# Substitutions in a minibinder against Candida glabrata methylated-DNA--protein-cysteine methyltransferase

Target sequence: MEDLLYSFVVTDITSALVFVRRQTDALVYASLGLNKKQLLKGARTAFNQLSKKSAIHYNFKQIEVESEQEHVEKFQDTVNKFTKLLEGHIVKDLHYEYMFGTSLQHRIWDELVKIPHGKVTTYKEIADKLKIKNGSRAIGSGIGSNNIAIVIPCHRVVCSNGTLSGYKWSTSLKRKLLEREHVYASNKKDALNKDTKISLMKYKYSA

Starting binder, 86 residues: MTEAARDEWRYSVYLRIKAQEGVFEFVRALIGDPAISPDDLDVVYRIFANQRFPLAGERRRKAANLRAMERRLRAAGYAEQVEQFQ

In the starting model, binder helix 1 lay against a largely charged patch that included target Asp12, Glu87, Arg175, Lys176 and Arg180. Helix 3 met target Val10, Asp12 and Leu34, the following loop reached target Glu64, and helix 5 touched target Asn35 and Lys36. All structures and binding effects here were computed, not measured. Residues belong to the binder unless marked as the target's.

1. E3Q/D7E/R10H/R52H changed four charged residues. In helix 1, Glu3 and Asp7 had formed salt bridges with target Arg175 and Lys176, while Asp7 and Arg10 sat near like charges, target Glu179 and Lys176 respectively. Loop residue Arg52 had hydrogen-bonded to the backbone of target Glu64. The result was a large predicted loss. The binder could not be placed reliably, perhaps because its charges complemented the site less well.

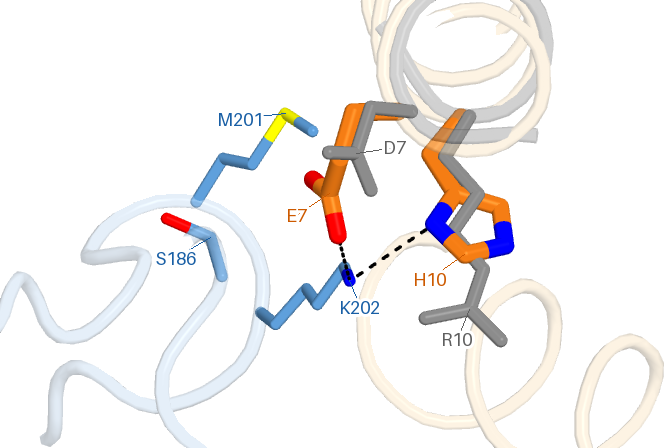
D7E and R10H, with the old binder overlaid on the new pose, showing old side chains in gray, new ones in orange and target Ser186, Met201 and Lys202 in blue. Throughout, dashed lines are the polar contacts of just the one model drawn; only those that persist from model to model count as bonds in the text.

2. R46V/F85W replaced Arg46 in helix 3, which had touched target Leu34 and hydrogen-bonded to its backbone, and Phe85 in helix 5, which had rested against target Lys36. The variant was predicted to bind much worse, and its position was uncertain. Valine cannot supply arginine's hydrogen bond and tryptophan needs more room, so either could have been responsible.

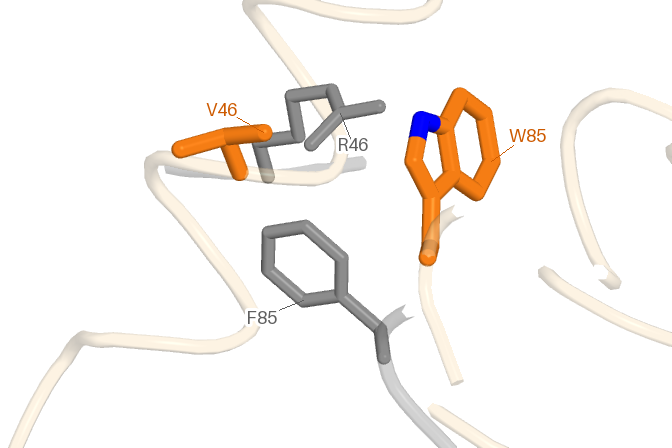
F85W and R46V, with the old binder overlaid on the new pose.

3. E8A/Q20G altered Glu8 in helix 1 and loop residue Gln20, neither in regular contact with the target. Predicted binding was essentially unchanged, and the starting design remained the current lead. The new residues also stayed clear of the target, although Arg10 no longer sat near target Lys176.

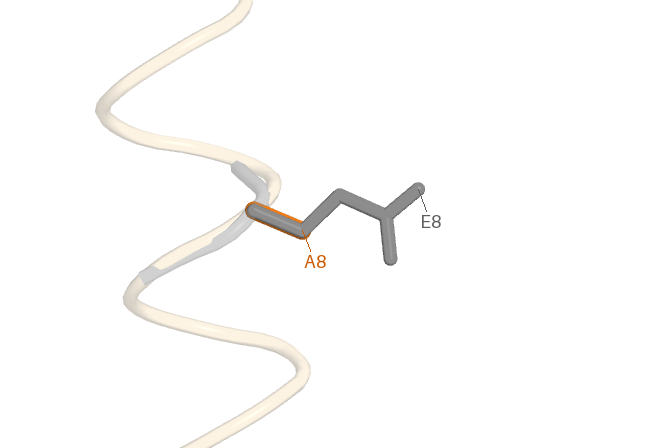
E8A, with no target residue near enough to show.

4. T2S/I36V/R61Q/V82I changed Thr2 and Ile36 in loops, Arg61 in helix 4 and Val82 in helix 5, none of which consistently touched the target. A predicted gain made this variant the current lead. The replacements formed no lasting contacts either, so the interface did not explain the improvement.

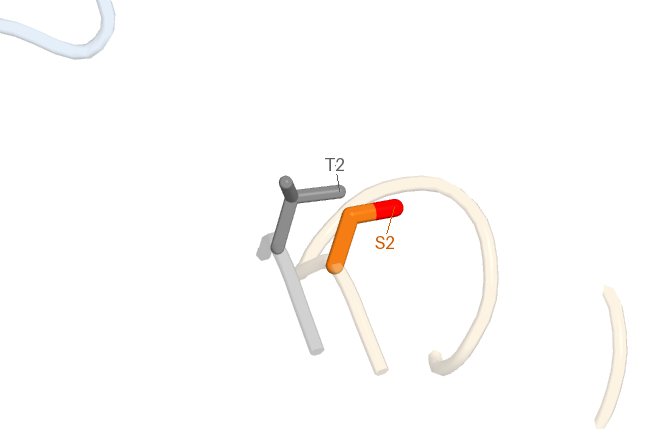
T2S, with no target residue in range.

5. R46L/N50W put hydrophobic residues on helix 3, where Arg46 had bonded to the backbone of target Leu34 and Asn50 had lain against target Val10. A large predicted loss followed, with no dependable model of the complex. The missing hydrogen-bond donor, the bulky indole or both may have disrupted the fit.

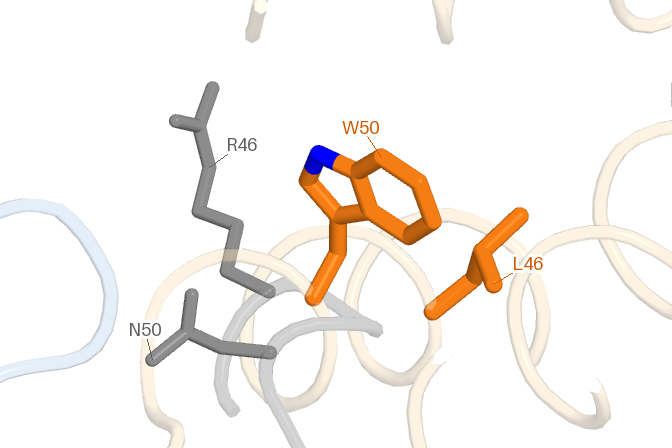
N50W and R46L, with the old binder overlaid on the new pose.

6. Y11R/V23A replaced Tyr11 in helix 1, which had leaned on target Asp12 and Arg180, and Val23 in helix 2, outside the interface. The prediction hardly moved, and neither substitution was kept. Arg11 lost the packing and brought a like charge near target Arg180. Possibly in compensation, Glu3 reached target Leu192 and the Phe85 backbone hydrogen-bonded to target Lys36.

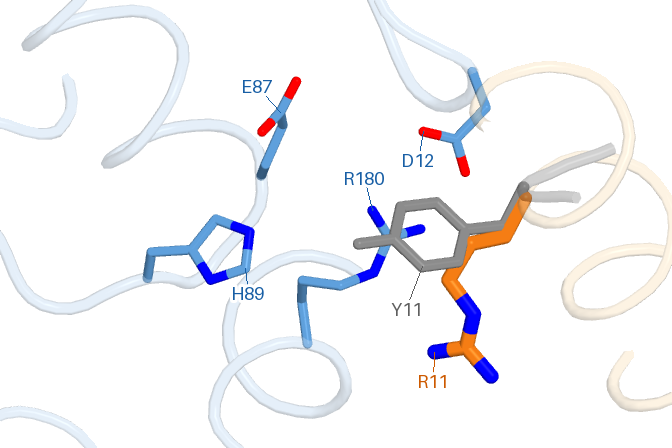
Y11R beside target Asp12, Glu87, His89 and Arg180.

7. Y11R/R52K paired the same Tyr11 substitution with one at Arg52, which in the current lead only grazed target Ile63, Glu64, Val65 and Gln76. Predicted binding stayed level, so the lead stood. Arg11 kept tyrosine's packing and hydrogen-bonded to the backbone of target Glu87, as Lys52 did to that of target Glu64. Repulsion from target Arg180 and loss of the Glu3 salt bridge may have offset these bonds.

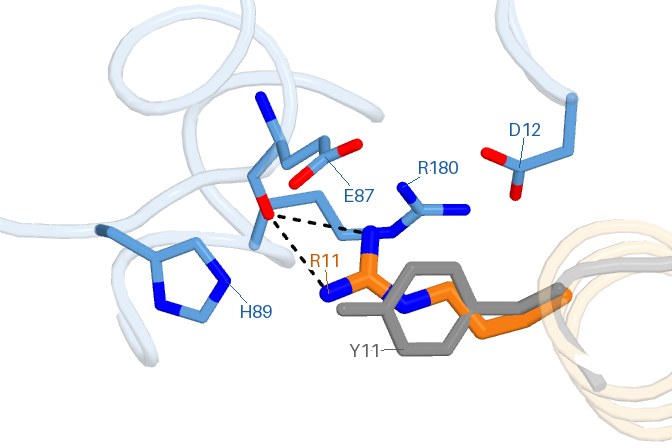
Y11R with target Asp12, Glu87, His89 and Arg180.

8. P54S/M69A changed loop residue Pro54 and Met69 in helix 4, both without persistent target contacts. This variant was predicted to bind far worse and had no well-defined placement. Lost contacts could not account for that. Proline stiffens loops and methionine often fills helical cores, so the binder's own fold may have suffered.

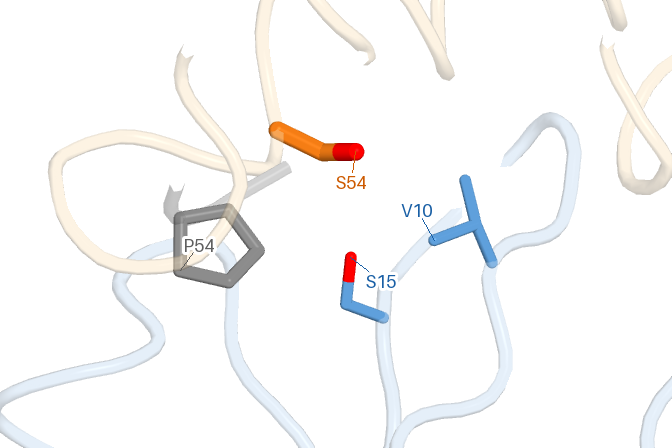
P54S near target Val10 and Ser15, with the old binder overlaid on the new pose.

9. Y14N/I47S/R52K/F85H spanned the interface. Tyr14 in helix 1 had contacted target Thr11 and Asp12 and hydrogen-bonded to target Glu87. Ile47 in helix 3 had also covered target Thr11 and Asp12, Phe85 had met target Val10 and Lys36, and Arg52 had been peripheral. The predicted loss was large and the binding mode unresolved. Since R52K was tolerated in variant 7, replacing the other three with smaller, more polar residues was the likelier cause.

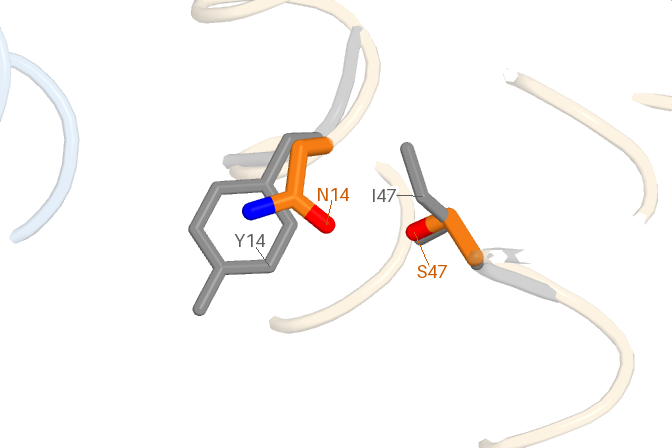
Y14N and I47S, with the old binder overlaid on the new pose.

10. R46L/I47N/R52F/F85I revisited three of those positions and removed the Arg46 bond to target Leu34. Binding was predicted to be much worse. No trustworthy arrangement emerged, plausibly because helix 3 lost both a hydrogen-bond donor and a nonpolar contact, though the four effects could not be separated.

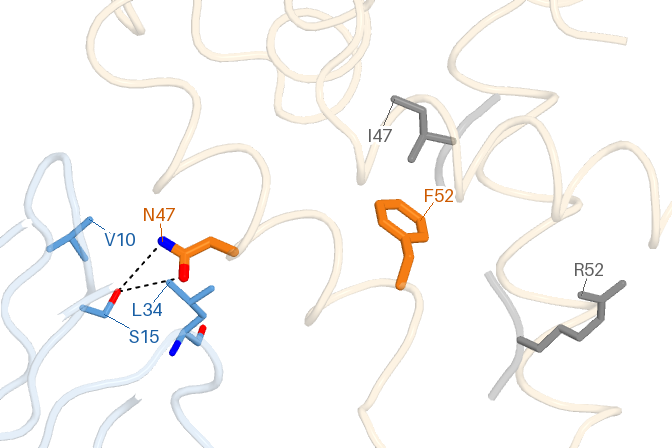
I47N and R52F near target Val10, Ser15 and Leu34, with the old binder overlaid on the new pose.

11. R46F/N50V replaced the helix 3 partners of target Leu34 and Val10. It brought a large predicted loss and left the binder's position in doubt. Neither new side chain can hydrogen-bond, which suggested that this stretch needed polar groups, although shape could also have mattered.

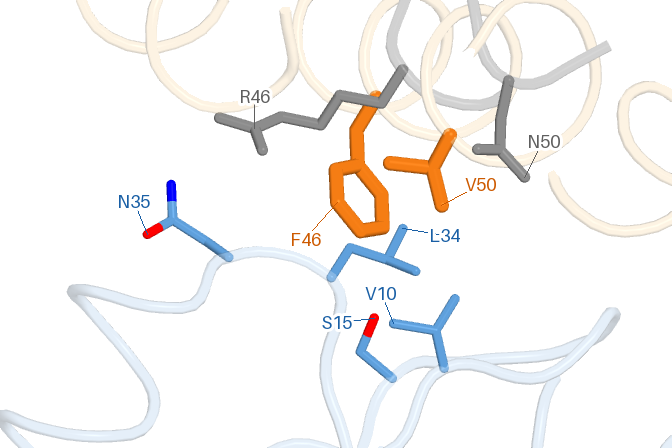
R46F and N50V near target Val10, Ser15, Leu34 and Asn35, with the old binder overlaid on the new pose.

12. Y11R/F53W exchanged the tyrosine lying against target Asp12 and Arg180 and enlarged Phe53, a loop residue with no regular target partner. There was no clear predicted change, and the pair was not retained. Trp53 stayed off the target, while Arg11 touched target Arg180 despite their like charges. New hydrogen bonds from Gln84 and the Phe85 backbone to target Asn35 and Lys36 may have balanced any repulsion.

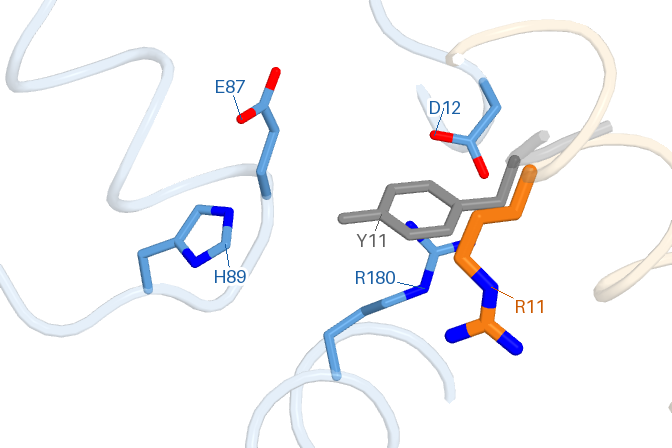
Y11R among target Asp12, Glu87, His89 and Arg180.

13. E8A/N50S shortened the noncontacting Glu8 and also Asn50, the neighbor of target Val10. The variant was predicted to bind better and became the current lead. Ser50 preserved that contact and Ala8 made none. E8A had appeared neutral in variant 3, hinting that a small polar residue suited position 50, but N50S was never tested alone.

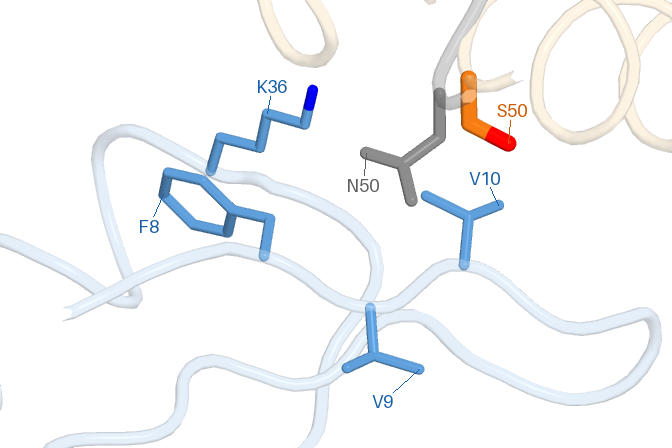
N50S with target Phe8, Val9, Val10 and Lys36.

14. A29R/D42A changed Ala29 in helix 2 and Asp42 in helix 3, neither a steady partner of the target. The pair gave a predicted gain and was carried forward. Although neither new residue engaged the target, Arg46 now contacted target Val10 and bonded to the backbone of target Thr11 and Asp12, while Val43 and Phe85 lost packing. Removing a negative charge one helical turn away may have freed Arg46, though A29R could also have contributed.

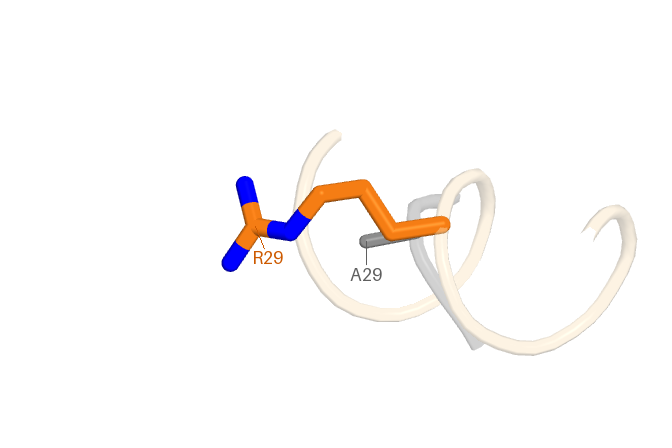
A29R, with no target residue close enough to appear.

15. Y11R/R46Y replaced Tyr11, still against target Asp12 and Arg180, and Arg46. That arginine had touched target Val10, Thr14 and Leu34 and hydrogen-bonded to target Ser15 and the backbone of target Thr11, Asp12 and Thr14. The outcome was a large predicted loss. Tyr46 retained only target Leu34, and Ile47 lost target Asp12, although Arg11 formed a salt bridge with it. Y11R had been tolerated in an earlier lead, so the probable cause was tyrosine's inability to reproduce the Arg46 hydrogen bonds.

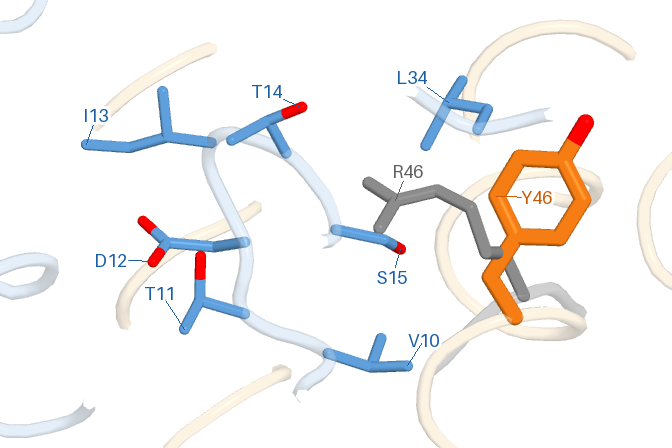
R46Y with target Val10 through Ser15 and Leu34.

16. Q84A/F85L altered helix 5, where Gln84 had rested on target Asn35 and shared a backbone-to-backbone hydrogen bond with target Lys36. Phe85 by then merely brushed target Leu34 and Lys36. Predicted binding was comparable, and the current lead stayed. Ala84 and Leu85 kept those contacts, which apparently depended little on the original side chains.

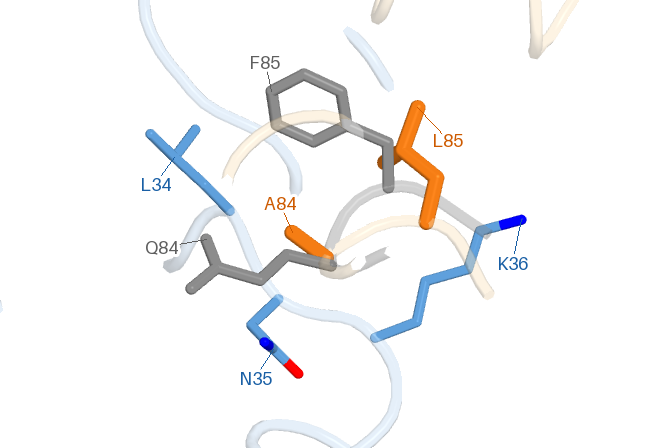
Q84A and F85L with target Leu34, Asn35 and Lys36.

The best design was variant 14, which carried T2S/E8A/A29R/I36V/D42A/N50S/R61Q/V82I. It was predicted to bind far better than the start, and its interface was modelled with confidence.

Final binder: MSEAARDAWRYSVYLRIKAQEGVFEFVRRLIGDPAVSPDDLAVVYRIFASQRFPLAGERRQKAANLRAMERRLRAAGYAEQIEQFQ

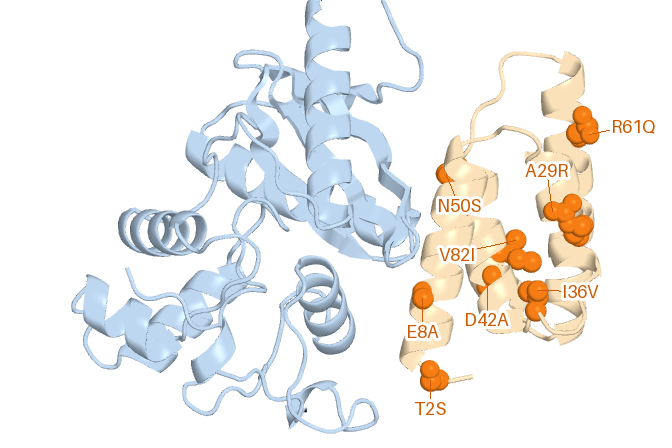
The final complex, with the target in pale blue, the binder in pale orange and side chains that differ from the start as orange spheres.

Overall, the predictions favored arginine at position 46, whose long side chain offered hydrogen-bond donors to the target backbone from Thr11 to Thr14. Beside it they favored nonpolar Ile47 against target Asp12 and a small polar residue at 50 against target Val10. On helix 1, every lead kept aromatic Tyr14 and basic Lys18 facing target Glu87, and acidic Glu3 facing target Arg175, though their individual contributions were untested. Arginine at 11, lysine at 52, alanine at 84 and leucine at 85 were tolerated without predicted benefit.

The predictions disfavored combinations that put hydrophobic or aromatic residues at 46 and 50, put small polar residues at 14 and 47, or altered several interface charges together. They also argued for preserving Pro54 and Met69, since positions without target contacts produced a large predicted loss as well as gains.